# Shaping a nanobody against a beta-propeller protein

The target is a PQQ-binding-like beta-propeller repeat protein from Nonomuraea wenchangensis, possibly just one domain of it. The binder is a nanobody, and both chains are numbered sequentially, without an antibody numbering scheme.

Target sequence: MDVATGKSRWRSPVEALSSPLTVAGGTVYLGGYSGRLDALDAATGRPRRSFHDRDEAILQQVVAGGMIYLRNRSDYWLYAIDAAGGNLQWRLRTSFLPRSLVVSEGMVYMITRGKVVAVTA

Starting nanobody: QVQLVESGGGLVQAGGSLRLSCGASGTKDRVEEMGWYRQASGKQRELVASITYGGNAEYADSVKGRFTISRDNAKNTVYLQMNSLKPEDTAVYYCKAFIKRGLLLYPYWGQGTQVTVSS

This is the structural model for those sequences.
């Protein structure tokens, strides 16, 4: 939608989403219940690429510094995916289910059961 | 440099068996998880089975009861015993390993081996 006019710019069909919409670097990221992360061109809504590693609903993705950081519903992993190529770069086992991810200045911050945990990315 | 080398693929009739092997070399770091993915023509790559260093295995629903994953930690080698093969099992099978460096697990892929199940 054009913010100056309120007019629709484009529409694209999407599967049922399990994560909040994320926009970064001209790309719209959509996390689905299937565990697929879709990437659309922000200007046109055309598909660019998708990522799918596990069949677990994606709960959150955060895009920063050319990386996509992702958590899903049923496993105890933080995933780091290269945004340009769409390839998993690494994963980190957590002993707790992360509730929220924030990325700042090369650090990934996670909130779990009354604690803030920071991981160098 | 880390290398994953698959072997054991080939052509087999439905109802037959194959055993895949994959050895990881070129690392002194612990190989925390090894597994098999497959990609049929025109489809996305899917997990078939994985196994942790401690021997905990996970299987796709479509292969439970027919496929068995195992590993030899001393050789950094993972095996997939595939029994009661069906034409639907036809795919390129890829070995995947996660190698732990510090707290992070880094993924590595093999080049793939073709499995073809004829009716």

The site centers on the target strand from L88 to L92, with W77 alongside and a loop carrying D53 and R54. The binder's CDR3 lies against the strand, while its E33, E58 and K96 form salt bridges with target R91, R54 and D53, respectively.

Nothing here is measured: every structure and outcome is a prediction. Each trial edits the best design so far, the incumbent, and is judged against it. Edits always name binder residues.

## CDR3 along the target strand

Trial 1 is F98V+L103I+P107V. F98 rests against target L88 and R91, L103 grazes L92, and P107 sits on L88 and Q89. Predicted binding comes out far weaker than for the starting design, and no reliable pose emerges. Losing an aromatic ring and a rigid proline together may undermine the loop's fit, though the edits cannot be separated.

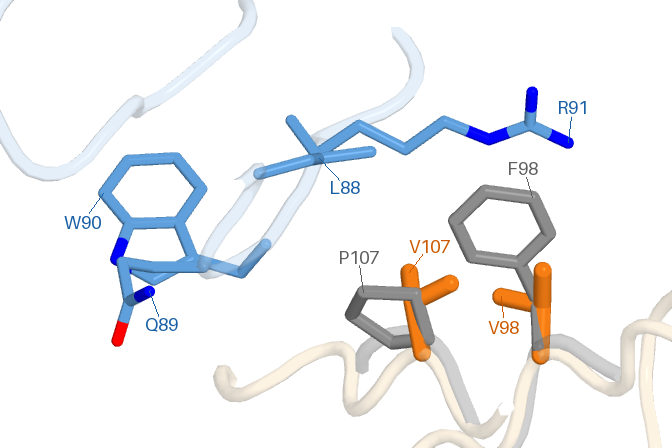
P107V and F98V overlaid on the earlier pose near target L88, Q89, W90 and R91, with old side chains gray, new ones orange and target residues blue. Here and below, any dashes link polar atoms that lie close in one sampled model; the discussion ignores those that don't recur across predictions.

Trial 2 is L105D. L105 lies against target W77 and R91 and makes a backbone-to-backbone hydrogen bond with R91. Incorporating the edit is predicted to boost affinity greatly, and this design becomes the incumbent. D105 keeps those contacts and adds a salt bridge to R91. Elsewhere, binder E33 and L47 gain contacts with target R54, and binder Y37 hydrogen-bonds to target D53. The likely reason is that an acid answers the arginine's charge, which leucine cannot do.

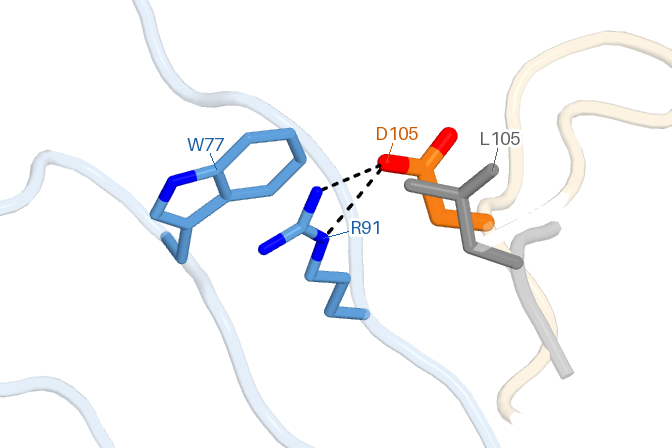
L105D beside target W77 and R91.

Trial 3 is A57T+D105W. A57, in CDR2, has no lasting contact, while D105 holds the new bridge to target R91. The pair is predicted to be unfavorable for binding. T57 also stays clear of the target. W105 keeps the packing and backbone bond but loses the bridge, and binder L47 leaves target R54. Bulk seems a poor substitute for charge here.

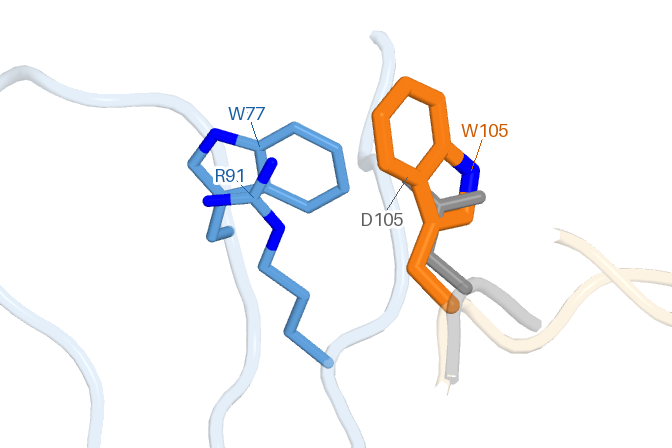
D105W beside target W77 and R91.

Trial 4 is I99V+K100L+D105W. Neither I99 nor K100 steadily touches the target, whereas D105 engages W77 and R91. The model suggests these edits may render the binder less potent at binding than the incumbent. V99 and L100 gain nothing. W105 now also reaches target R93, but its salt bridge is absent, as are the contacts that E33, Y37 and L47 gained in trial 2. Two setbacks sharing D105W point toward the missing acid.

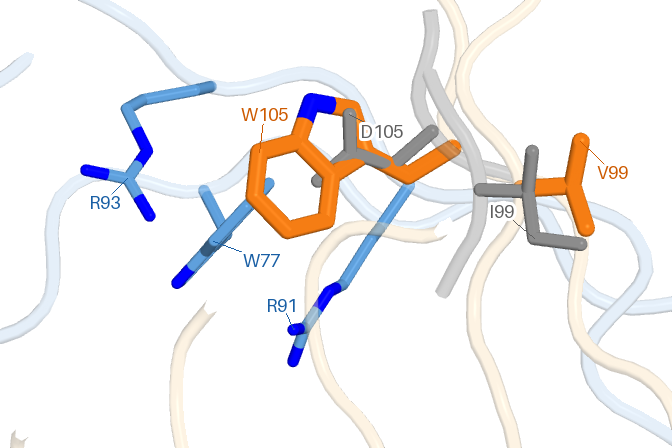
D105W and I99V, with target W77, R91 and R93.

## Around target W90 and R91

Trial 5 is L104D+Y106S. Both original residues lean on target W90, and L104 also touches L92. With these edits, computed binding comes out far weaker, and the model cannot place the binder with confidence. Two short polar side chains probably cover the tryptophan poorly.

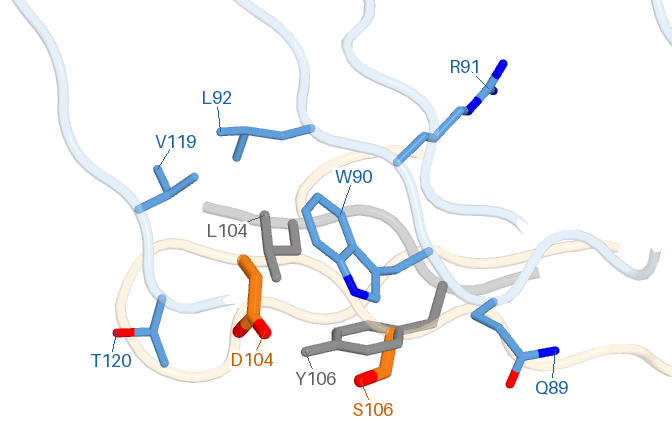
L104D and Y106S, with target Q89, W90, R91, L92, V119 and T120.

Trial 6 is E33M+F98Y+L104V. E33 bridges target R54 and R91, F98 meets L88 and R91, and L104 covers W90 and L92. Incorporating all three is expected to reduce affinity sharply. No dependable pose remains to inspect. Removing an acid between two arginines is a plausible cause, but the other edits may contribute.

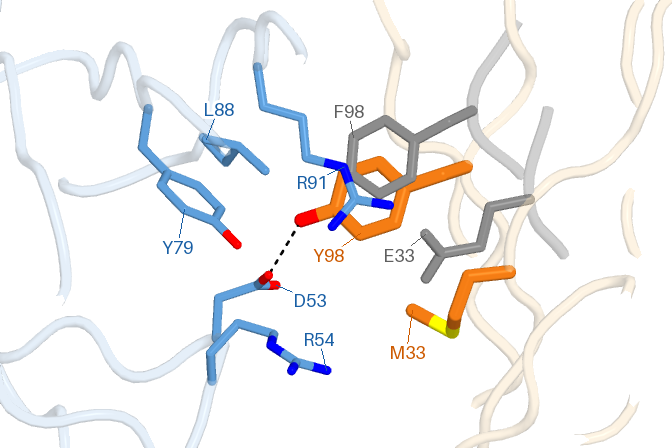
F98Y and E33M, with target D53, R54, Y79, L88 and R91.

Trial 7 is Y106N, replacing a ring that rests on target W90. The edit is modelled as unfavorable for binding. N106 only brushes Q89 and W90. Because this edit stands alone, it shows that the tyrosine contributes, probably through broad contact with the indole.

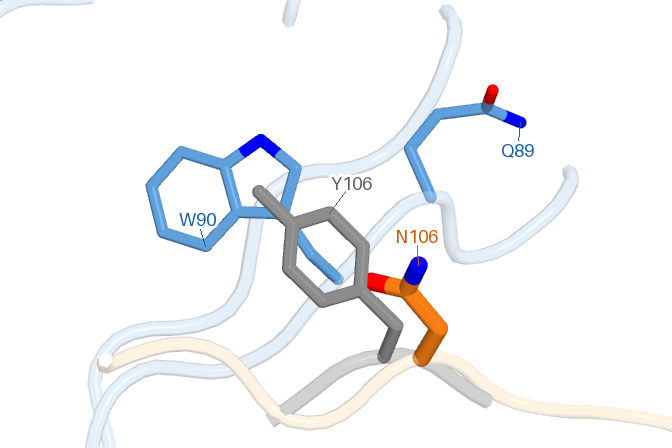
Y106N beside target Q89 and W90.

Trial 8 is S50W+D105R. Binder S50 just reaches target R54, and D105 pairs with R91. By prediction, these edits may render the binder far less potent at binding, and no credible pose is found. R105 would put a positive charge beside target R91, and W50 might crowd R54; either could be responsible.

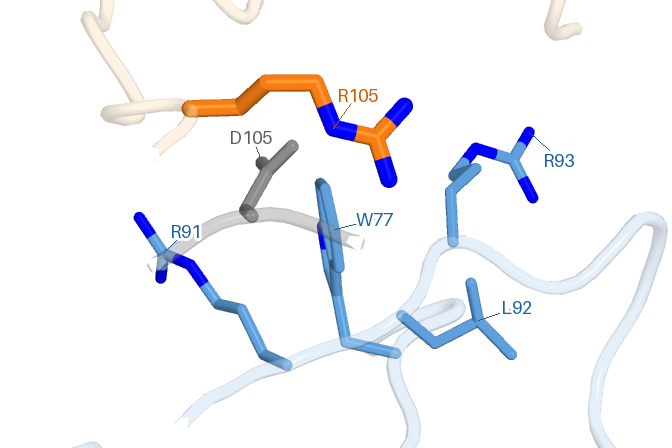
D105R with target W77, R91, L92 and R93.

Trial 9 is Y106E, again changing the tyrosine on target W90. Predicted binding comes out far weaker than for the incumbent, with no trustworthy pose. A carboxylate is presumably costly to bury against the indole, so the benefit of an acid at 105 does not extend to this neighbor.

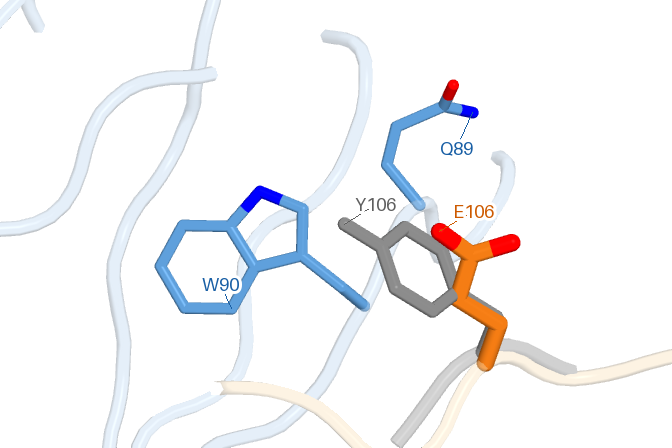
Y106E overlaid on the earlier pose, beside target Q89 and W90.

Trial 10 is E32D+S50N+D105T. E32 has no regular partner, binder S50 skims target R54, and D105 engages W77 and R91. Incorporating these edits is predicted to reduce affinity greatly. D32 grazes R91 and N50 makes no steady contact. T105 keeps the backbone bond and some packing with R91 but loses W77 and the salt bridge, while binder E33 and L47 release R54. The backbone bond alone appears insufficient.

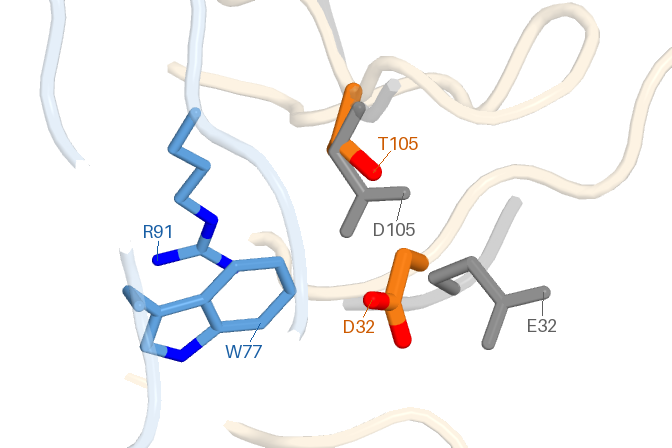
D105T and E32D, with target W77 and R91.

Trial 11 is F98W+L103E+D105E. F98 lies on target L88 and R91, L103 lightly touches R91 and L92, and D105 bridges to R91. The combination is computed to be favorable for binding, and all three edits pass into the new incumbent. W98 adds contacts with target Y79 and W90, E103 only skims L92, and E105 retains everything the aspartate did. The larger ring is an appealing explanation, but no variant isolates it.

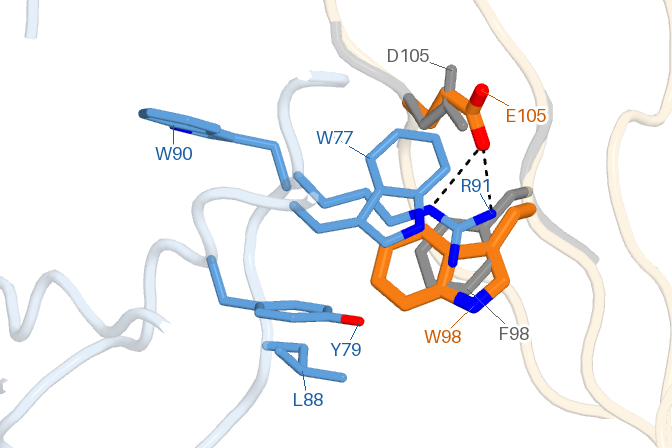
D105E and F98W among target W77, Y79, L88, W90 and R91.

## The charged loop and the strand's flanks

Trial 12 is E58Y, at a CDR2 residue that forms a salt bridge with target R54. The edit may leave the binder about equally potent in predicted binding, so the incumbent stays. Y58 has no lasting contact. This bridge seems dispensable, perhaps because binder E33 also pairs with R54.

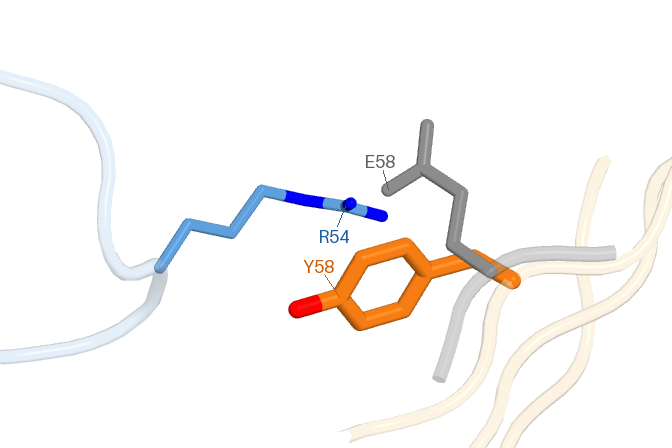
E58Y beside target R54.

Trial 13 is Y106D+P107I. Y106 covers target W90, and P107 sits against L88 and Q89. With both edits, modelled binding comes out far weaker, and the pose is too uncertain to read. This echoes the acid at 106 in trial 9, although losing the proline may add to the cost.

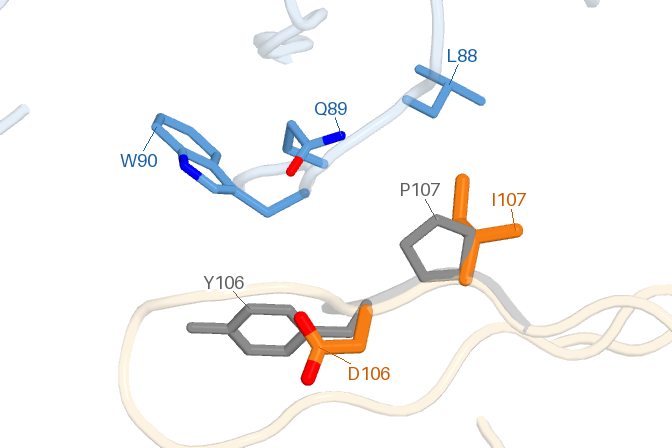
P107I and Y106D overlaid on the earlier pose, near target L88, Q89 and W90.

Trial 14 is W98Y+L104K. W98 touches target Y79, L88, W90 and R91, while L104 lies on W90 and L92. Incorporating the pair is expected to leave affinity about the same, and neither edit is kept. Y98 retains only L88 and R91. K104 gives up L92 but stays on W90 and hydrogen-bonds to the backbone of target T120 and A121. A loss at 98 and a gain at 104 may cancel, or both may matter little.

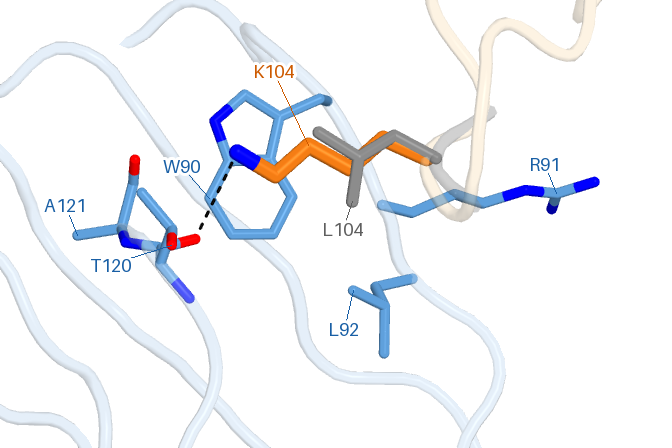
L104K with target W90, R91, L92, T120 and A121.

Trial 15 is E33R+K96Q+Y106F. E33 bridges target R54 and R91, K96 bridges D53, and Y106 rests on W90. The set is predicted to be strongly unfavorable for binding. R33 brings like charge close to R91, and Q96 loses D53. In the framework, binder Y37 releases target D53, and binder Q44 loses a hydrogen bond to target S50. F106 still lies on W90, so the charge changes are the likelier cause.

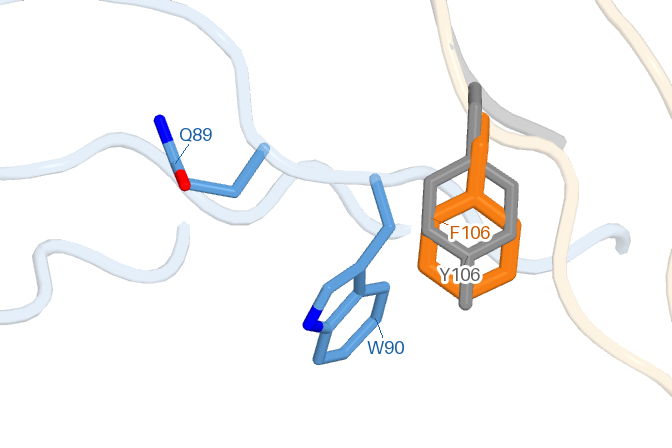
Y106F beside target Q89 and W90.

Trial 16 is K96R+L104R. K96 pairs with target D53, and L104 contacts W90 and L92. The model suggests these edits may render the binder more potent at binding, and both are kept. R96 preserves the bridge to D53. R104 leaves L92, stays against W90 and hydrogen-bonds to the target's T120 backbone. A long side chain can plausibly cover the indole while its tip reaches a carbonyl, but the gain belongs to the pair.

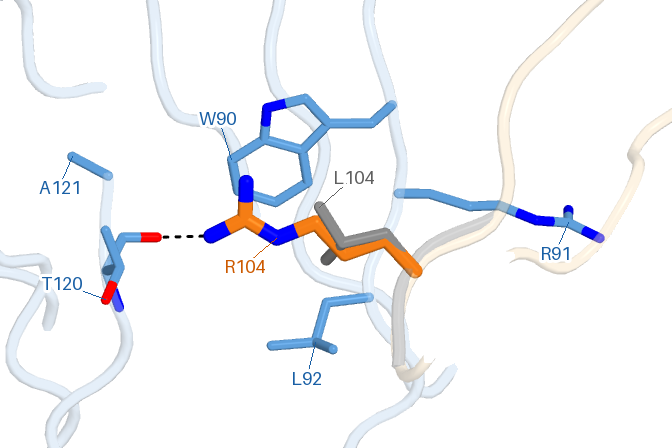
L104R with target W90, R91, L92, T120 and A121.

## The whole interface

The best design overall comes from trial 16 and differs from the start by K96R+F98W+L103E+L104R+L105E. Its interface is modelled with confidence, and its predicted binding is far stronger than the starting nanobody's.

Final sequence: QVQLVESGGGLVQAGGSLRLSCGASGTKDRVEEMGWYRQASGKQRELVASITYGGNAEYADSVKGRFTISRDNAKNTVYLQMNSLKPEDTAVYYCRAWIKRGEREYPYWGQGTQVTVSS

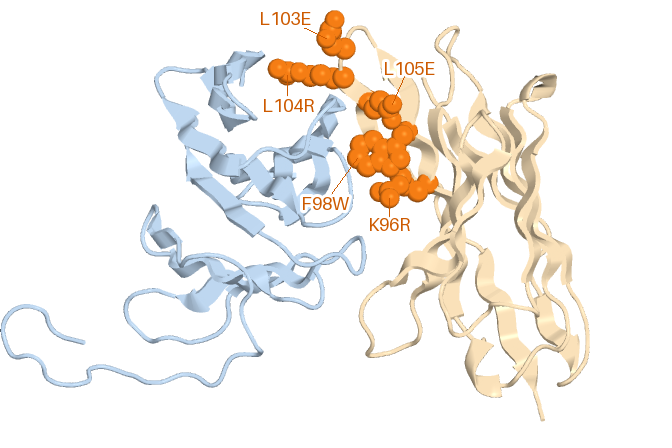
The final complex, with the target pale blue, the binder pale orange and side chains that differ from the start as orange spheres.

The predictions favor an acid at binder position 105, pairing with target R91 while the backbone hydrogen-bonds to the same residue. This is the best-supported gain. They also favor an acid at 33, between target R54 and R91, and a base at 96 facing D53, though those positions change only in combinations. The acid at 58 appears optional.

Along the strand, the favored designs have an aromatic residue at 98, where tryptophan reaches furthest, tyrosine at 106 on target W90, and proline at 107 against L88 and Q89. Position 104 accepts leucine or a long basic side chain that covers W90 and reaches the T120 backbone.

The predictions argue against positive charge beside target R91, against giving up the acid at 105, and against small polar or acidic residues at 106. Shortening 104 or replacing P107 also looks risky, although each occurs only alongside other edits.